The target is an archaeal protein of the ribosomal L7Ae/L30e/S12e/Gadd45 family: MAKAQDKTVKDIKALLEKKKILIGTKTTLKALRAGKLAKAFLAINCSEATKEDLRHYTTGSSVEVVQTHLNSEELGVVCKKSFTVSLLGVLK

The starting binder is a 116-residue nanobody: QVQLVESGGGLVQPGGRLRLSCAASGFTEDFLVAQWYRQSPGTERELVAAILFIDDSTDYGDSVKGRFTISRDNAKTTVYLEMNSLKPEDTATYYCSASRYGEKYWGRGTQVTVSS

Computed backbone of the complex, before any changes:
Amino acid sequence: MAKAQDKTVKDIKALLEKKKILIGTKTTLKALRAGKLAKAFLAINCSEATKEDLRHYTTGSSVEVVQTHLNSEELGVVCKKSFTVSLLGVLK
Amino acid sequence: QVQLVESGGGLVQPGGRLRLSCAASGFTEDFLVAQWYRQSPGTERELVAAILFIDDSTDYGDSVKGRFTISRDNAKTTVYLEMNSLKPEDTATYYCSASRYGEKYWGRGTQVTVSS
């Protein structure tokens, strides 16, 4: 279990180095609605409203949605932000 | 049961140094992140430093960057905050936290006072 969770963190860090990642709920949902998103990562404590929006806009699409085991504070640390992060997006 | 205990706080003069320790006990095997926070009376808690255990990458609050260093031992049971060039503005209660994939733990805090 812990090793699979480590892979997710390593994948996110690699994507951050490539500058293909969007940090935050508003920015990620905007890109999703514009058809520019390939993948999303959610914190454990991502709001139900955000999860419902994701489900709505990804139904029938190739966008991959990954539920992580990180809370939003952990995800913030991974992203090197001083604020909590509930949602990350990966651009096409 | 995981417990975090901070130590190393105290009174120092401006320009001085301190090393804070955060000792973890209980089962700590899967910790992902450790952080130091600080809080002065009447203010919001402020993130001071963070370390990600997977690759030991670190990050710092702007007000302490270049003066403070977070580190940990190889056993992942103790996290340190080396504090140099201390200023009166650094006066606060310093708290250690650590998280294990969705489970977050806090210490009780240690006081740091920087005054002449």

The site spans two helical stretches of the target and nearby loops. Hydrophobic target residues Val9, Leu70, Val77 and Val78 lie among charged ones, including Asp6, Lys13, Glu73 and Glu74. Numbering is sequential along each chain, with no antibody scheme.

All structures and binding effects here are computed, so experiments might show something different. Each mutant binder is made from, and compared with, the best design so far, called the reference.

Q: Does Ser57→Tyr, in CDR2, weaken the predicted interaction?

A: No, it is essentially unaffected, and the starting design remains the reference. Serine only grazes target Lys13, whereas tyrosine rests against target Lys80. Meanwhile, binder Ala50 loses target Val77 and binder Ile54 loses target Lys10, which may cancel the gain.

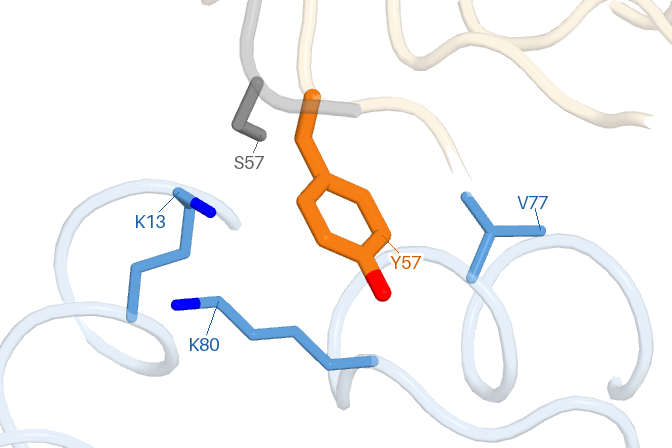
Ser57→Tyr, with the old side chain gray, the new one orange, and target Lys13, Val77 and Lys80 blue. Each close-up shows one of several predicted models, with close polar atoms joined by dashes; the text goes by what most predictions agree on, which may be fewer bonds.

Q: True or false: Asp59→Asn, in CDR2, would boost predicted affinity.

A: True, predicted affinity goes up, and this mutant becomes the reference. Aspartate hardly meets target Lys80 and Lys81, while asparagine hydrogen-bonds to the backbone of both and lies against Lys80. An amide can donate hydrogen bonds to backbone carbonyls, which a carboxylate cannot. That probably outweighs the contact lost between binder Leu32 and target Leu70.

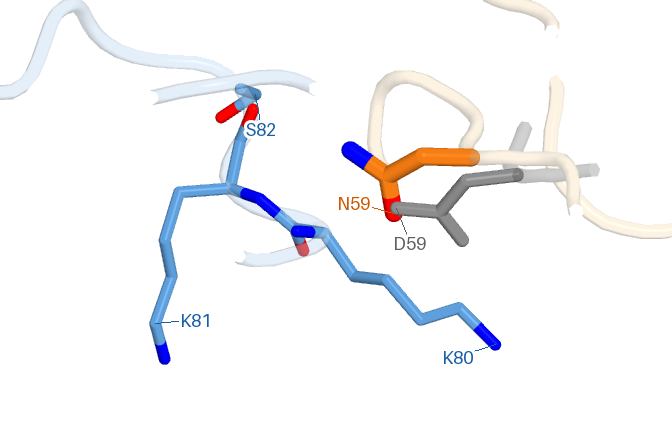
Asp59→Asn beside target Lys80, Lys81 and Ser82.

Q: If we swap in Val33→Ile (CDR1), Ser57→Asn (CDR2) and Arg100→Tyr (CDR3), does the modelled binder hold on any differently?

A: Yes, its predicted hold is far weaker, so the reference stays. There, binder Val33 sits against target Glu74 and Val77, binder Ser57 now hydrogen-bonds to target Lys13, and binder Arg100 brushes target Glu74. The mutant cannot be placed reliably on the target. Crowding by the larger isoleucine is possible, but no single mutation can be blamed.

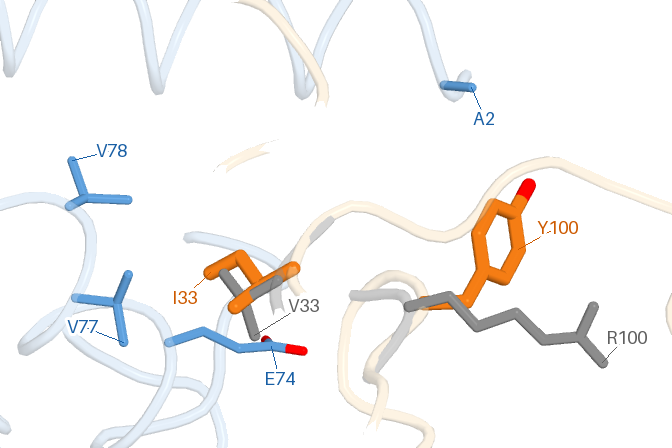
Val33→Ile and Arg100→Tyr with target Ala2, Glu74, Val77 and Val78.

Q: Does Asn59→Gln weaken the computed interaction?

A: Yes, it does, and Asn59 stays. Glutamine touches target Lys80 and Lys81 but keeps only the backbone hydrogen bond to Lys80, and binder Gln35 loses target Val77. The extra methylene seems to make the amide a poorer fit for this loop.

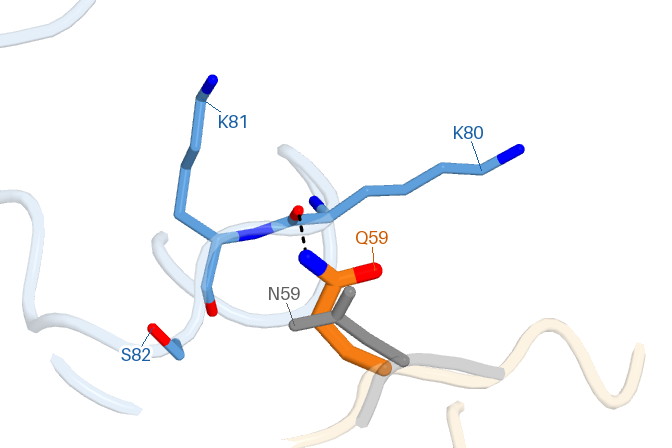
Asn59→Gln beside target Lys80, Lys81 and Ser82.

Q: True or false: Glu103→Gln, in CDR3, would raise expected affinity.

A: True, expected affinity rises, giving a new reference. Neither residue makes a lasting contact with the target, so contacts do not explain the result. One possibility is that removing a negative charge eases CDR3's approach to target Glu73 and Glu74.

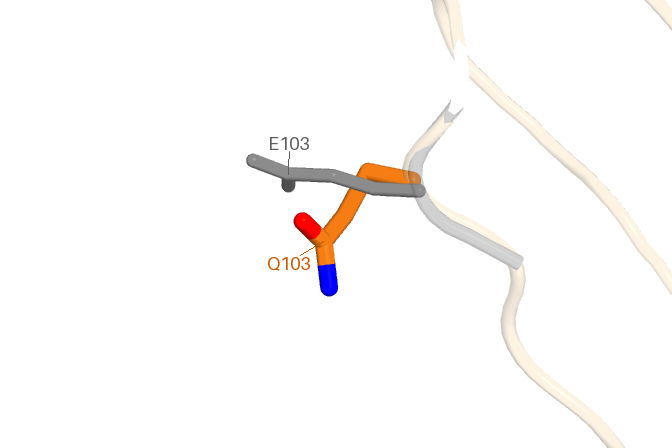
Glu103→Gln, with no target residue near enough to draw.

Q: With Tyr101→Asn in CDR3, is the binder predicted to hold on any differently?

A: Yes, it is predicted to lose hold, so Tyr101 stays. Tyrosine lies against target Gln5, His69 and Leu70, hydrogen-bonds to the side chain and backbone of target Asp6, and bonds through its own backbone to target Glu74. Asparagine makes only a bond from its backbone to target Gln5, probably lacking the reach to bridge both helical stretches. New contacts from binder Leu32 and Gly102 do not compensate.

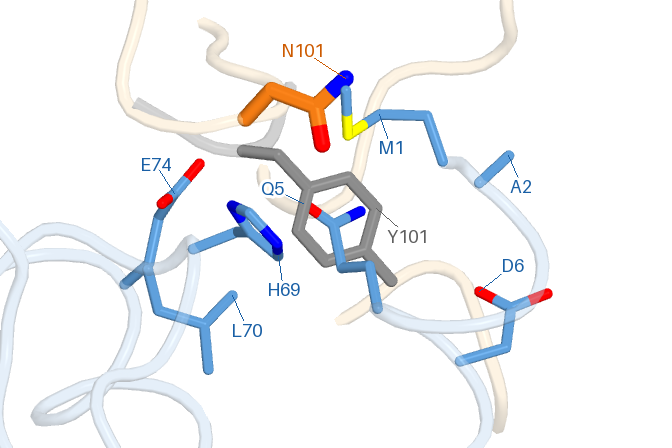
Tyr101→Asn among target residues including Gln5, Asp6, His69, Leu70 and Glu74.

Q: Does Lys104→Ser, in CDR3, weaken the modelled interaction?

A: No, it is about the same, and the reference is unchanged. Lysine's packing and salt bridge with target Glu73 give way to a hydrogen bond with target Asn71, while binder Asn59, Arg100 and Tyr101 each lose a contact. The salt bridge appears dispensable, perhaps because water competes for both charges.

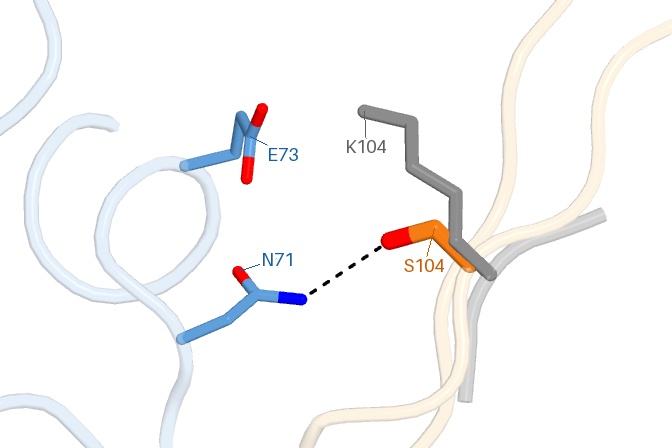
Lys104→Ser beside target Asn71 and Glu73.

Q: True or false: combining Asn59→Thr, Arg100→Tyr and Tyr101→Arg would boost computed affinity.

A: False; computed affinity falls steeply, and none is kept. Binder Thr59 touches target Ser82 but lacks asparagine's bonds to the loop backbone. Binder Tyr100 meets target Ala2, and binder Arg101 reaches target Met1 and Gln5, but both positions lose their backbone bonds to target Glu74. The losses at 59 and 101 echo the earlier single mutants, though their shares cannot be separated.

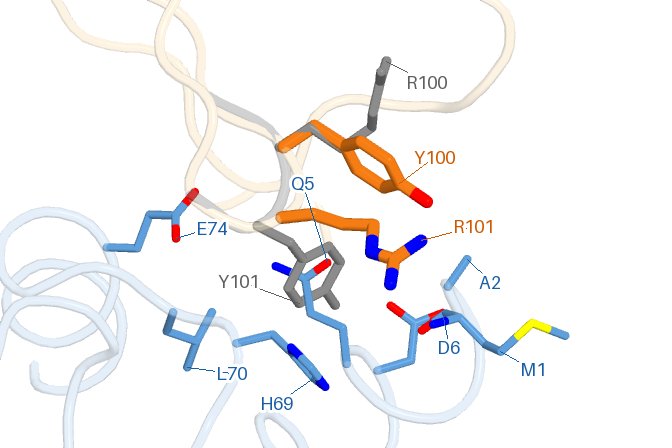
Tyr101→Arg and Arg100→Tyr with target residues including Met1, Ala2, Gln5 and Glu74.

Q: If we swap in Arg100→Ala, does the predicted hold change?

A: Yes, the predicted hold loosens, and the reference stands. The bond from this residue's backbone to target Glu74 disappears. Binder Tyr101 also loses target His69 and the Asp6 backbone, and binder Ile54 loses target Lys10. Alanine has the same backbone groups as arginine, so the effect may come from a shift in CDR3.

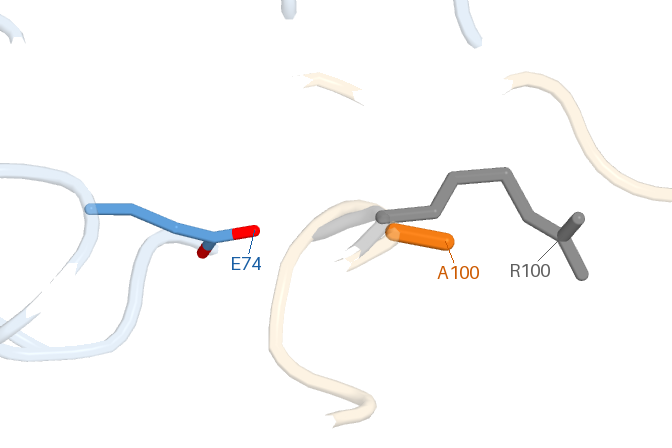
Arg100→Ala beside target Glu74.

Q: Do Leu52→Asn (CDR2), Asn59→Asp and Tyr101→Asn together weaken the predicted interaction?

A: Yes, severely, and the mutant is set aside. No dependable bound structure emerges. Aspartate at 59 and asparagine at 101 have each already fared worse than the residues they replace. The remaining mutation puts a polar amide where leucine meets target Lys13 and Val78, which may add to the damage.

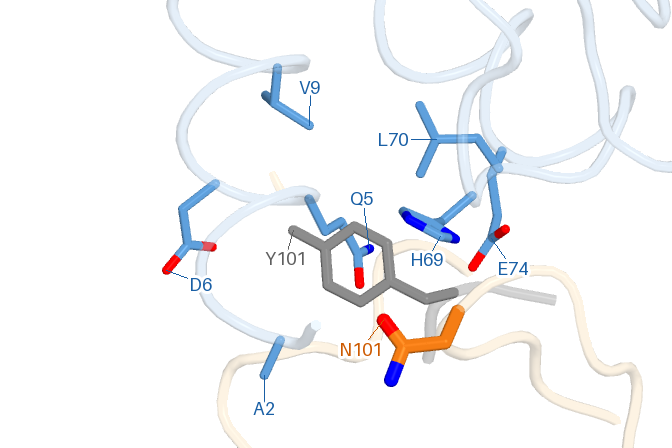
Tyr101→Asn with target residues including Gln5, Asp6, Val9 and Glu74.

Q: True or false: Leu52→Phe would increase modelled affinity.

A: False; modelled affinity drops sharply, and Leu52 stays. Leucine fits against target Lys13 and Val78, whereas the mutant has no trustworthy placement. Since phenylalanine is also hydrophobic, the likely trouble is the size and rigidity of its ring.

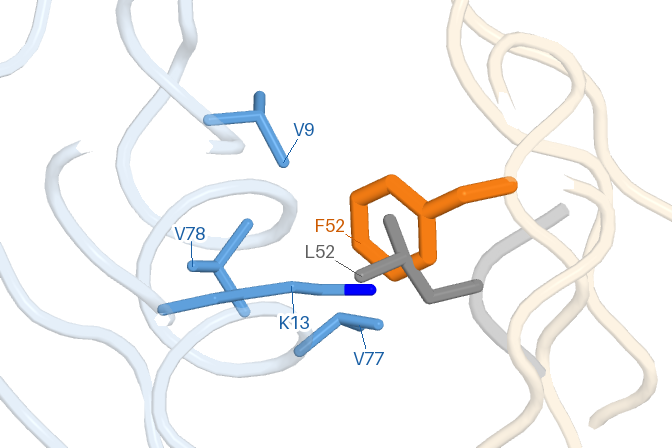
Leu52→Phe among target Val9, Lys13, Val77 and Val78.

Q: If we swap in Ile54→Leu (CDR2), Arg100→Ala and Lys104→Ser, is the binder expected to hold on any differently?

A: Yes, it is expected to hold on better, and all three enter the reference. Binder Leu54 touches target Asp6, Val9 and Lys10, as isoleucine does, and binder Ala100 again gives up the bond to target Glu74. Binder Ser104 replaces the salt bridge with hydrogen bonds to both target Asn71 and Glu73.

Elsewhere, binder Gly102 gains a backbone bond to target Asn71, and binder Asn59 loses its bond to target Lys81. Binder Tyr101 trades target His69 and the Asp6 backbone bond for packing against target Ala2 and Asp6. Alone, Arg100→Ala is harmful and Lys104→Ser neutral, so either leucine fits better or the mutations cooperate. Without a single Ile54→Leu mutant, the credit stays open.

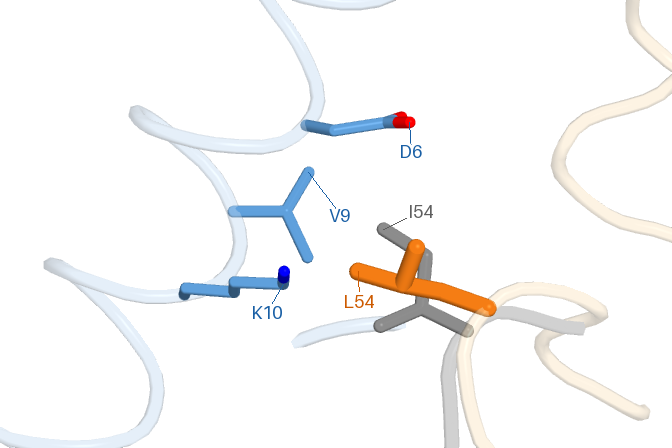
Ile54→Leu beside target Asp6, Val9 and Lys10.

Q: Does Ser99→Gly, in CDR3, weaken the computed interaction?

A: No, it hardly changes, and Ser99 stays. Glycine gives up serine's packing against target Glu74, and binder Leu52 loses target Val78. A new bond from the backbone of binder Ala100 to target Glu74 may offset this.

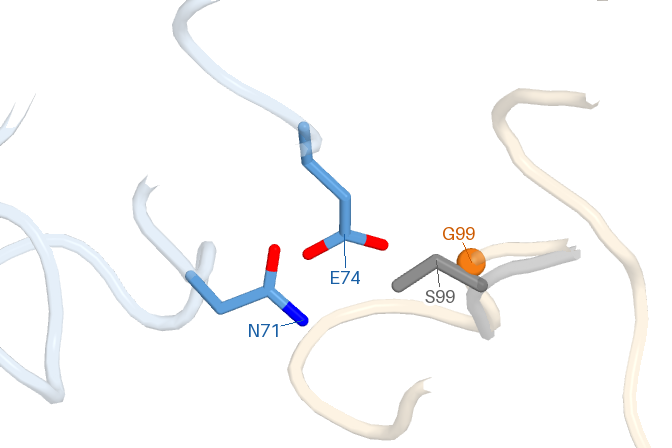
Ser99→Gly beside target Asn71 and Glu74.

Q: True or false: Ile51→Ser (CDR2), Ser99→Asp and Tyr101→His together would boost predicted affinity.

A: False; predicted affinity plunges, and the reference stands. The mutant's position on the target is uncertain, so only the old contacts offer clues. Aspartate would bring a negative charge beside target Glu74, and histidine lacks the hydroxyl available for bonding to target Asp6. Binder Ile51 only skims target Val77 but may support the nanobody's fold. Any of these could contribute.

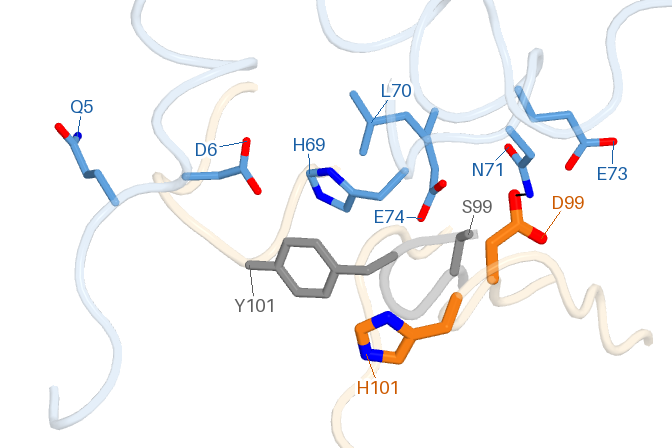
Tyr101→His and Ser99→Asp with target residues including Gln5, Asp6, Glu73 and Glu74.

Q: With Leu32→Ile in CDR1, plus Asp55→Asn and Thr58→Asn in CDR2, does the modelled hold change?

A: Yes, the modelled hold is much poorer, and none is kept. In the reference, binder Leu32 rests on target Glu74, binder Asp55 forms a salt bridge with target Lys13, and binder Thr58 scarcely reaches target Lys80. Lost charge pairing or altered branching could matter, but without a credible bound structure the cause is unresolved.

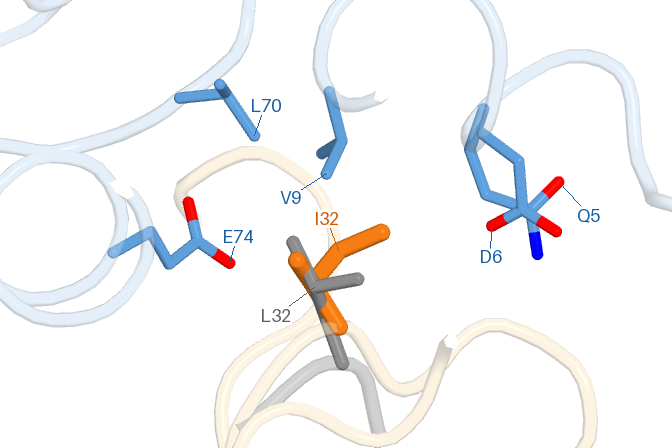
Leu32→Ile among target Gln5, Asp6, Val9, Leu70 and Glu74.

Q: Do Ser97→Pro, Tyr101→Trp and Gly102→Asn, all in CDR3, weaken the predicted interaction?

A: Yes, greatly, so the reference stays. Again no convincing complex emerges. Binder Ser97 makes only glancing contact with target Glu73, but proline restricts the backbone. Tryptophan may not fit where tyrosine meets target Ala2, Gln5 and Asp6. Binder Gly102 bonds through its backbone to target Asn71 and Glu74, perhaps in a shape that asparagine disturbs. These effects cannot be told apart.

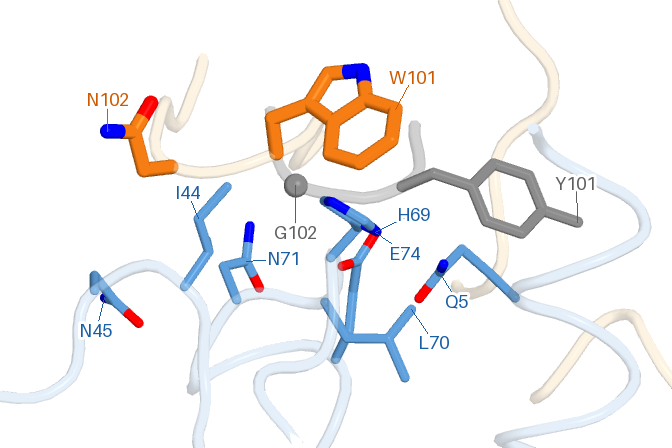
Tyr101→Trp and Gly102→Asn, laid onto the reference's pose, with target residues including Gln5, Leu70, Asn71 and Glu74.

The best design carries Ile54→Leu, Asp59→Asn, Arg100→Ala, Glu103→Gln and Lys104→Ser. It has a confidently modelled interface and is predicted to bind far better than the start: QVQLVESGGGLVQPGGRLRLSCAASGFTEDFLVAQWYRQSPGTERELVAAILFLDDSTNYGDSVKGRFTISRDNAKTTVYLEMNSLKPEDTATYYCSASAYGQSYWGRGTQVTVSS

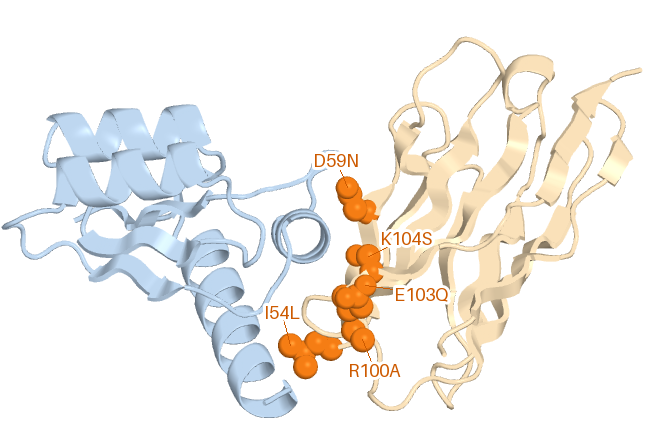
The final complex, with the target pale blue, the binder pale orange and the mutated side chains as orange spheres.

Against this target, the predictions favor aliphatic side chains over the helices: binder Leu32 and Val33 at target Glu74, binder Leu52 at target Lys13 and Val78, and binder Leu54 around target Val9. They favor tyrosine at 101, spanning target Asp6 and Glu74, and a short amide at 59 for the backbone of target Lys80. Neutral glutamine is preferred to glutamate at 103, and 104 accepts lysine or serine. Binder Asp55 and Gly102 supply a salt bridge and backbone bonds, though neither is tested alone.

The predictions disfavor phenylalanine at 52, aspartate or glutamine at 59, and asparagine at 101, where every mutant lacking tyrosine fares worse. Alanine at 100 is unfavorable alone but acceptable alongside Leu54 and Ser104, so these three are best carried together.